# Antibody Fv variants against a Methanobacteriaceae anti-sigma regulatory factor

The target is the anti-sigma regulatory factor serine/threonine protein kinase from Methanobacteriaceae.

Target sequence: MNSMNFKVEIDELHRLNEFILNELPHEDFMVNLIVEEIFVNIVNYSQTEYIIVNLDYKEPNLTIEFVDNGIEFNPLSKEDYEAPDSIEDAKIGGLGIHLTKEIADELDYHYEDGENHLMIVKKVE

Starting Fv, with each chain numbered sequentially: VH: QVQLVQSGAEVKKPGASVKVSCKAFGYTFTNYTIHWVRQAPGQGLEWVGWIAPKYDVTNYAQKFQGRVTMTRDTSISTAYMELSRLRSDDTAVYYCARRGGGTNALDIWGQGTMVTVSS VL: DIQMTQSPSSVSASVGDRVTIACRASESVIKKLNWYQQRPGKAPQLLIYAASRLHSGVPSRFSGSGSGTDFTLTINSLQPEDFATYYCQQSKRAPYTFGGGTKLEIK

Predicted starting complex, target first:
């Protein structure tokens, strides 16, 4: 299992994507989509001091855990948080969360002792 | 009973270093960040930085970057703040405080450690 | 850095009075604003978090209000133990800056 801290900034996505790629035999586009949606929601809504990402790759399964010390907030529950300007914008804004729930093989969220824990398991083929 | 207990007062000369300890009681030390806040005599509160004990991750105010180091020993539930190259304007009471998970605020404070820097 | 400005810097009041203390942020902090009480010679203690939520054990005569950049701490019916210095602090982003403080003195 490898662990890395990220600043609470969107620009940190590049470091996160590289951290994940270093654990995999090849790039996985679906993993990147899941990770970007979750990270962006934590940055925008969790009100956290830090974001820790834990990776565990046991072929063929990648386990990703996001940990933050923000308010109790499930990043996957943010589908309708902001009112979009149009139906097309709402579909685009909600597709990442919806797609994440369809793509991930396992999802688990809990809040414990001041921390949000979101675990994702994705099969990398 | 939840509390933070700090080390005793220190008198230092300019150019020296000081290391203040902050021992936690009554809660799971590793699940909360410890913030350090200082107060010069007759002045307001100034944020120095925080440490996340579980991950050994720190964040320092830019003013202290390069002079402050925050560490911890999880086996004895103790956080430390070390300030180097001391100047007379570093004379202050140094507090440690826990950030509460439900409040996002500093809900438990140590009693403070007076650090005096004089020739 | 987010600058926090408190006013007034001091106020004299009597037991039973109502006192209002203002805190202004240089940019919106939404509702991520905390208030602390510091009695002479003591560490600060949390009074209010998230602009308006009373911390456990804080008397109901204390209240907080505001959002964005302008915040207020109100103390209704002052008691002798309320004579202290009060600080606001933003918790939106590091460095988590404090206001300059408001000293509440007995008249």
């Amino acid at each position: 299992m490898n662990s890395m801290n990220f600043k609470v900034e969107i620009d940190e996505l590049h470091r996160l994507n590289e951290f994940i790629l270093n654990e995999l035999p090849h790039e996985d586009f679906m993993v990147n989509l899941i990770v970007e949606e979750i990270f962006v929601n934590i940055v925008n809504y969790s009100q956290t001091e830090y974001i820790i990402v834990n990776l565990d790759y046991k072929e063929p399964n990648l386990t990703i855990e996001f940990v933050d010390n923000g308010i109790e907030f499930n990043p996957l529950s943010k589908e309708d948080y902001e009112a979009p300007d149009s139906i097309e914008d709402a579909k685009i804004g909600g597709l990442g969360i919806h797609l994440t729930k369809e793509i991930a093989d396992e999802l688990d969220y809990h809040y414990e002792d001041g921390e949000n824990h979101l675990m994702i398991v994705k099969k990398v083929e | 009973q939840v509390q933070l207990v700090q080390s005793g007062a220190e008198v230092k000369k300019p150019g020296a270093s000081v290391k203040v300890s902050c021992k936690a009681f009554g809660y799971t030390f590793t699940n909360y960040t410890i913030h350090w806040v200082r107060q010069a005599p007759g002045q307001g509160l100034e944020w120095v930085g925080w440490i996340a004990p579980k991950y050994d991750v720190t964040n320092y105010a830019q003013k202290f970057q390069g002079r402050v180091t925050m560490t911890r020993d999880t086996s004895i539930s103790t956080a430390y703040m070390e300030l180097s190259r001391l100047r007379s304007d570093d004379t202050a009471v140094y507090y440690c405080a826990r950030r509460g998970g439900g409040t996002n605020a500093l809900d438990i404070w140590g009693q403070g450690t007076m650090v005096t820097v004089s020739s | 850095d987010i600058q926090m400005t408190q006013s007034p810097s001091s106020v004299s009041a009597s037991v039973g009075d109502r006192v209002t203390i203002a805190c202004r942020a240089s940019e919106s902090v939404i509702k991520k604003l905390n208030w602390y009480q510091q009695r002479p010679g003591k560490a600060p203690q949390l009074l209010i978090y998230a602009a308006s939520r009373l911390h456990s054990g804080v008397p109901s005569r204390f209240s907080g209000s505001g959002s964005g950049t302008d915040f207020t701490l109100t103390i209704n019916s002052l008691q002798p133990e309320d004579f202290a210095t009060y600080y606001c602090q933003q918790s939106k982003r590091a460095p988590y800056t404090f206001g300059g403080g408001t000293k509440l003195e007995i008249k």

All structures and outcomes described here are computed predictions, and no binding has been measured.

1. Heavy Asn104Asp, in CDR-H3, is inferior by the score to the starting design, which serves as the reference. The asparagine only grazes target Gln47 and Ile71, and with aspartate the complex cannot be modelled confidently. The two side chains are similar in size, so the likely cause is the added negative charge or the loss of a hydrogen bond donor.

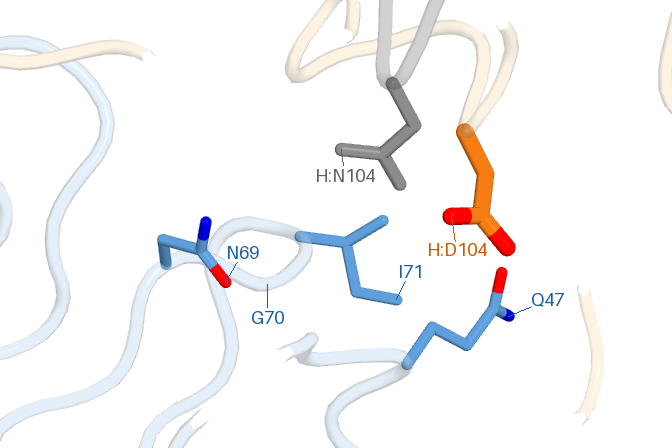
Heavy Asn104Asp beside target Gln47, Asn69, Gly70 and Ile71, with the old side chain gray, the new one orange and target residues blue. Each close-up shows one of several predicted models, with close polar atoms joined by dashes; the text counts only contacts that most of the models share.

2. Heavy Thr33Ala, in CDR-H1, is expected to hurt greatly. The threonine hydrogen bonds to target Glu49 and rests against both Glu49 and Tyr50. Alanine has no hydroxyl and offers less surface, which may be why the variant has no reliable placement on the target.

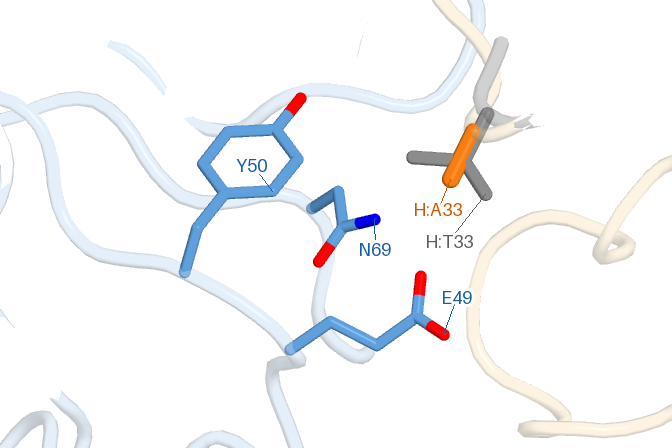
Heavy Thr33Ala with target Glu49, Tyr50 and Asn69.

3. By the score, heavy Tyr55Leu in CDR-H2 is far inferior. The tyrosine lies against target Tyr50 and Ile52 and hydrogen bonds to Glu115, whereas the leucine variant gives no dependable model. Leucine remains hydrophobic, suggesting that nonpolar bulk alone is insufficient here.

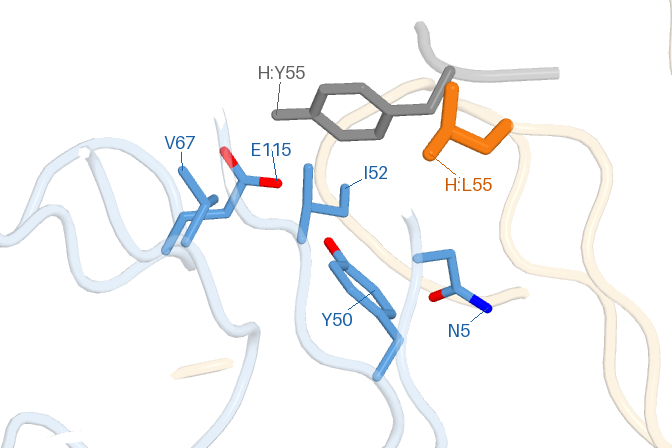
Heavy Tyr55Leu near target Tyr50, Ile52 and Glu115.

4. Heavy Arg99Gln, in CDR-H3, is also far inferior by the score. The arginine lies along target Glu49, forms a salt bridge with it and hydrogen bonds to the backbone of Asn69. Glutamine, being neutral and shorter, cannot form the salt bridge and probably cannot span both partners. The variant's binding mode is uncertain.

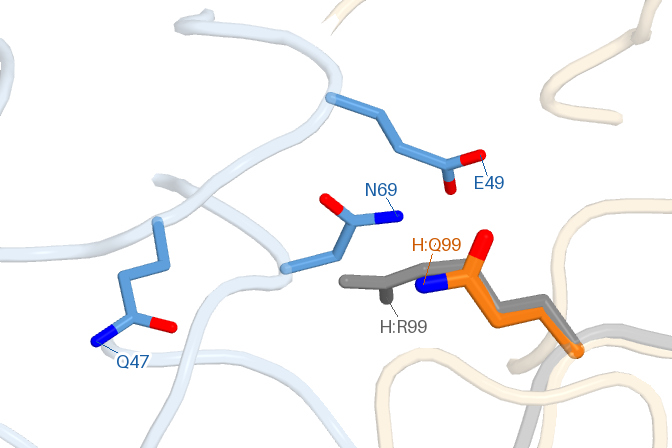
Heavy Arg99Gln, laid onto the reference pose, with target Gln47, Glu49 and Asn69.

5. Heavy Tyr55Val is expected to hurt, and no convincing complex emerges. A short, branched side chain presumably covers less of target Tyr50 and Ile52, and it cannot hydrogen bond to Glu115. The contacts do not explain why the penalty is milder than with leucine.

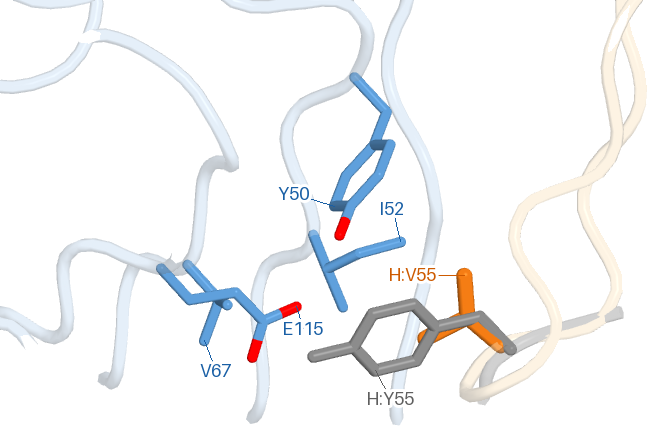
Heavy Tyr55Val, superposed on the reference pose, with target Tyr50, Ile52, Val67 and Glu115.

6. Heavy Tyr32Phe, in CDR-H1, is about level with the reference by the score and is not adopted. The tyrosine makes only glancing contact with target Asp113, and phenylalanine has no persistent partner. This hydroxyl therefore appears to contribute little.

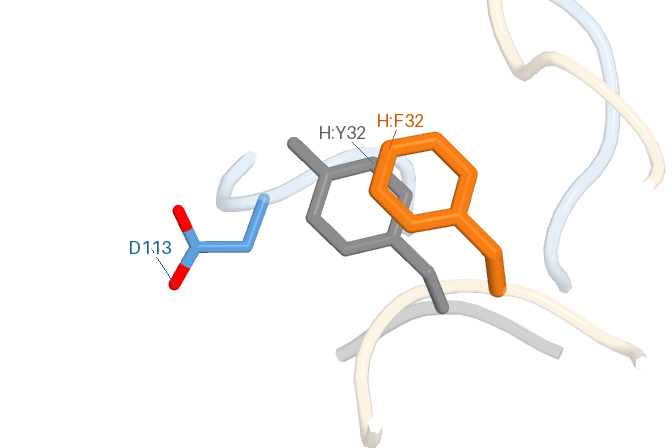
Heavy Tyr32Phe beside target Asp113.

7. The CDR-H1 mutation heavy His35Tyr is expected to hurt severely. The histidine hydrogen bonds to target Glu49, alongside heavy Thr33 and Arg99. With tyrosine the Fv is not placed with confidence, perhaps because the longer side chain puts its donor in an unsuitable position or crowds this polar cluster.

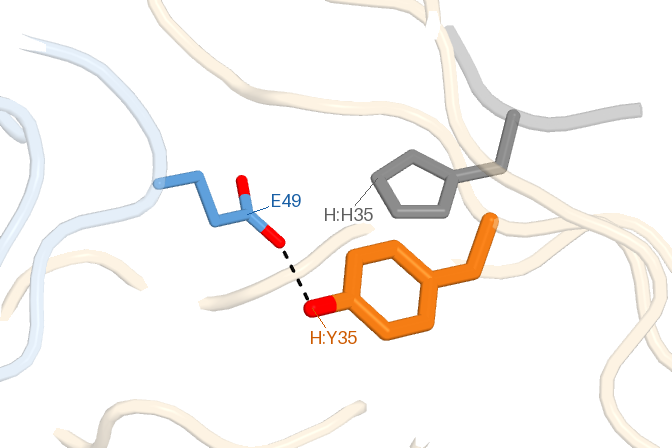
Heavy His35Tyr with target Glu49.

8. Heavy Asn104Lys is superior by the score and becomes the reference. Where asparagine merely brushes target Gln47 and Ile71, lysine hydrogen bonds to the backbone of Asn69 and Gly70 and settles against Gly70 and Ile71. Its length plausibly brings a positive amine within reach of the carbonyl oxygens of this target loop. The same oxygens would be poor partners for the aspartate of variant 1.

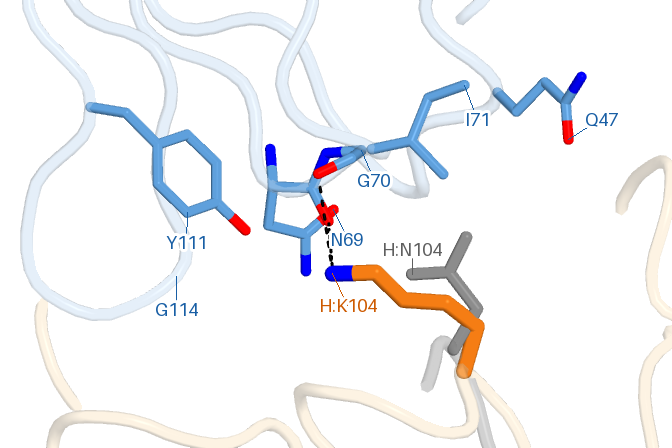
Heavy Asn104Lys among target Gln47, Asn69, Gly70, Ile71 and Tyr111.

9. Against this reference, heavy Tyr55Ala is far inferior by the score. Truncation removes the ring that meets target Tyr50, Ile52 and Glu115, together with the hydrogen bond to Glu115. The resulting model is unreliable, and this mutation cannot separate the two losses.

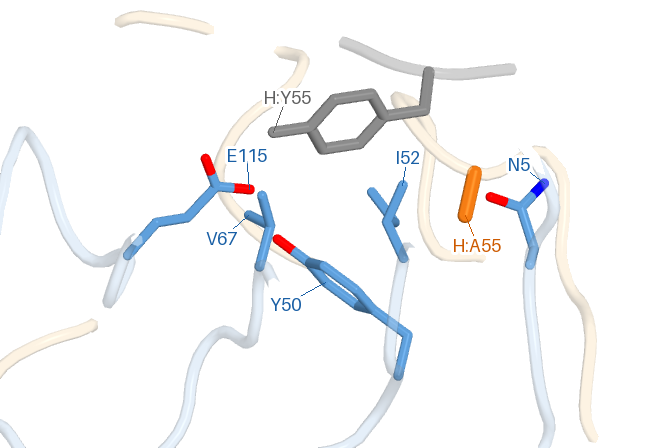
Heavy Tyr55Ala near target Tyr50, Ile52 and Glu115.

10. Heavy Tyr55Phe is expected to hurt greatly. Phenylalanine retains a ring that could cover target Tyr50 and Ile52, yet no well-defined complex results. Since only the hydroxyl is removed, its hydrogen bond to target Glu115 appears important. Leucine, valine and alanine all lack that group too.

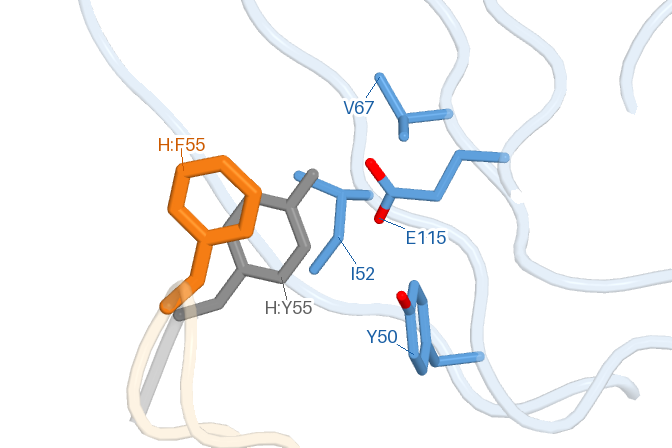
Heavy Tyr55Phe, laid onto the reference pose, with target Tyr50, Ile52, Val67 and Glu115.

11. Heavy Arg99Gln, now in the presence of heavy Lys104, is again far inferior by the score and leaves the docking uncertain. In the reference, both basic residues bond to the backbone of target Asn69, but only the arginine pairs with Glu49. The lysine apparently cannot compensate for losing that arginine.

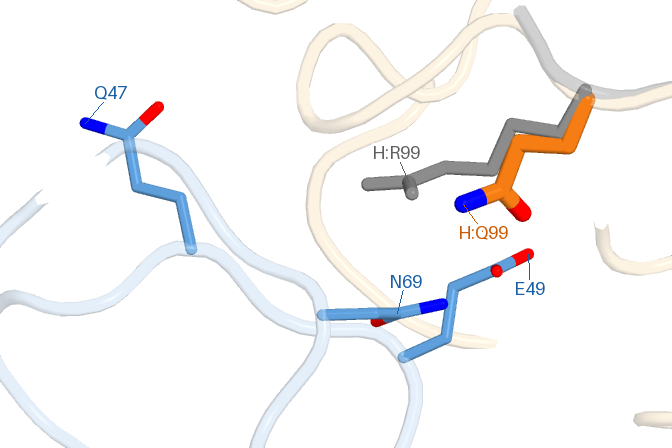
Heavy Arg99Gln, superposed on the reference pose, beside target Gln47, Glu49 and Asn69.

12. In CDR-H2, heavy Lys54Tyr is expected to hurt severely. The lysine forms a salt bridge with target Glu115, the carboxylate also engaged by heavy Tyr55. The variant yields no trustworthy arrangement of the complex, suggesting that a bulky neutral ring is no substitute for a flexible positive side chain here.

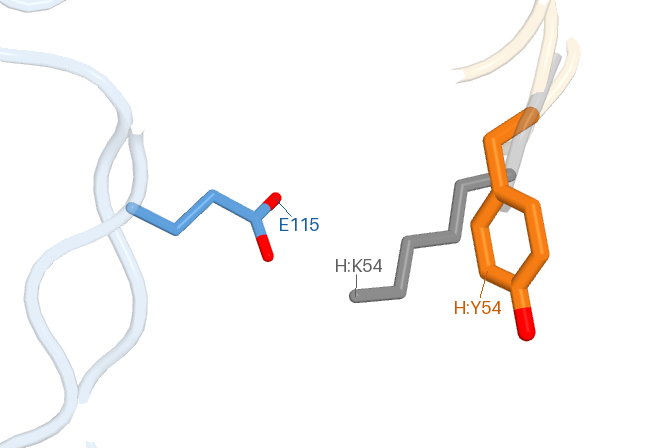
Heavy Lys54Tyr with target Glu115.

13. Heavy His35Asn is far inferior by the score, and its position on the target is unresolved. Asparagine can donate a hydrogen bond but may fall short of target Glu49, which histidine reaches. Taken with the tyrosine of variant 7, this points to a need for a donor of particular length and shape.

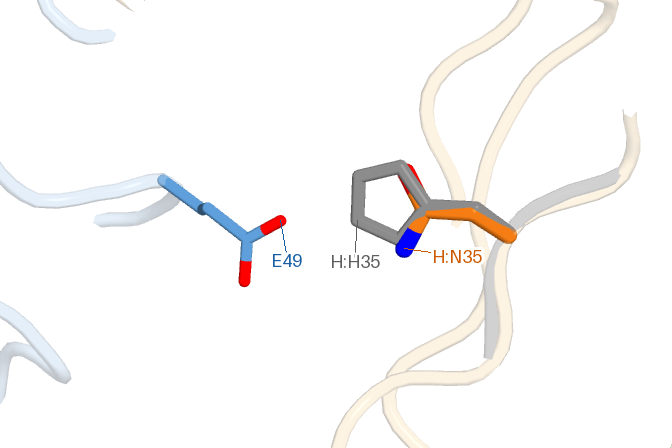
Heavy His35Asn, laid onto the reference pose, with target Glu49.

14. Heavy Gly101His, in CDR-H3, is expected to help greatly and joins heavy Lys104 in the reference. Glycine has no lasting contact with the target, while histidine sits against Asp113 and Gly114. Heavy Lys104 meanwhile loses its contact with target Ile71. The new coverage appears to outweigh that loss, perhaps because target Gly114, having no side chain, lets the ring approach the loop closely.

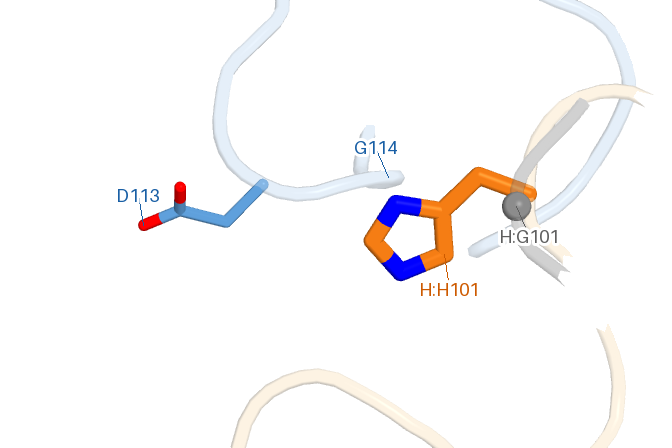
Heavy Gly101His with target Asp113 and Gly114, the earlier binder laid onto the new pose.

15. Heavy Val57Leu, in CDR-H2, is expected to make little difference, and valine is retained. Valine touches target Asn5, and the longer leucine keeps that contact while also reaching Tyr50. The addition may be redundant, since heavy Thr33, Trp50, Ala52 and Tyr55 already contact that tyrosine.

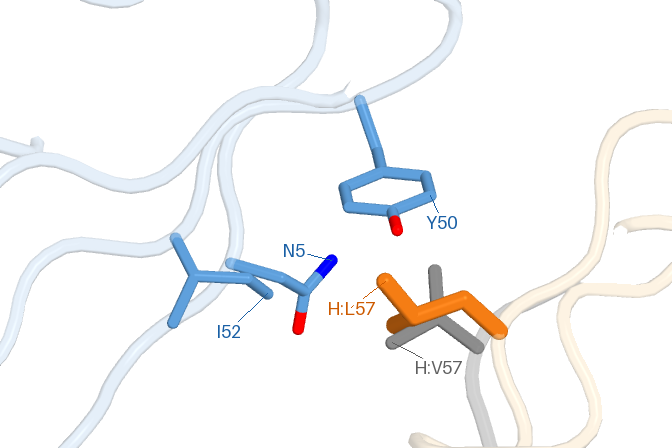
Heavy Val57Leu near target Asn5, Tyr50 and Ile52.

16. Light Lys32Ala, in CDR-L1, is superior by the score and is carried into the reference. The lysine leans on target Gln47, which alanine scarcely reaches. Elsewhere, heavy Lys104 gains a hydrogen bond to target Tyr111, and light Tyr96 in CDR-L3 comes to rest against target Glu49. The benefit may thus be indirect, with removal of a long, charged side chain letting the Fv seat itself more favorably.

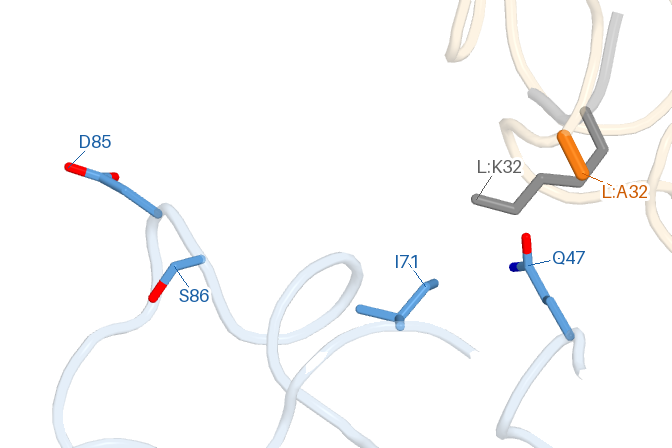
Light Lys32Ala with target Gln47, Ile71, Asp85 and Ser86.

The best design overall combines heavy Gly101His/Asn104Lys with light Lys32Ala. It is far superior to the start by the score, and its interface is predicted with confidence. In this model, heavy His101 also hydrogen bonds to the backbone of target Asp113, and heavy Arg99 to that of target Gln47.

Final Fv: VH: QVQLVQSGAEVKKPGASVKVSCKAFGYTFTNYTIHWVRQAPGQGLEWVGWIAPKYDVTNYAQKFQGRVTMTRDTSISTAYMELSRLRSDDTAVYYCARRGHGTKALDIWGQGTMVTVSS VL: DIQMTQSPSSVSASVGDRVTIACRASESVIKALNWYQQRPGKAPQLLIYAASRLHSGVPSRFSGSGSGTDFTLTINSLQPEDFATYYCQQSKRAPYTFGGGTKLEIK

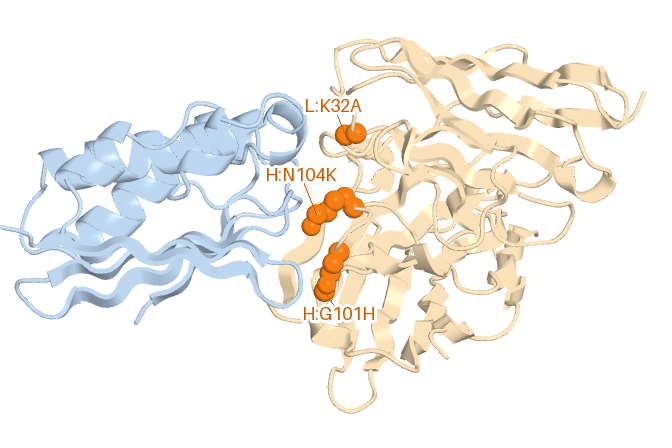
The whole final complex, with the target pale blue, the binder pale orange and the side chains changed by heavy Gly101His/Asn104Lys and light Lys32Ala as orange spheres.

The predictions favor a binder whose heavy chain satisfies two target carboxylates. Target Glu49 calls for a hydroxyl at heavy 33, a histidine at heavy 35 and the long, positive arginine at heavy 99. Target Glu115 calls for a positive side chain at heavy 54 and a tyrosine at heavy 55, whose ring also covers target Tyr50 and Ile52. Heavy Trp50 lies against target Glu49 and Tyr50, although no variant tests its contribution.

Around this core, the predictions favor CDR-H3 side chains that reach the target's loops: histidine at heavy 101 for Asp113 and Gly114, and lysine at heavy 104 for the backbone of Asn69 and Gly70. A small alanine is preferred to lysine at light 32, while heavy 32 and 57 tolerate the conservative mutations tried. The changes to avoid are an acidic residue at heavy 104, loss of positive charge at heavy 54 or 99, loss of the hydroxyl at heavy 33 or 55, and a longer or shorter donor at heavy 35.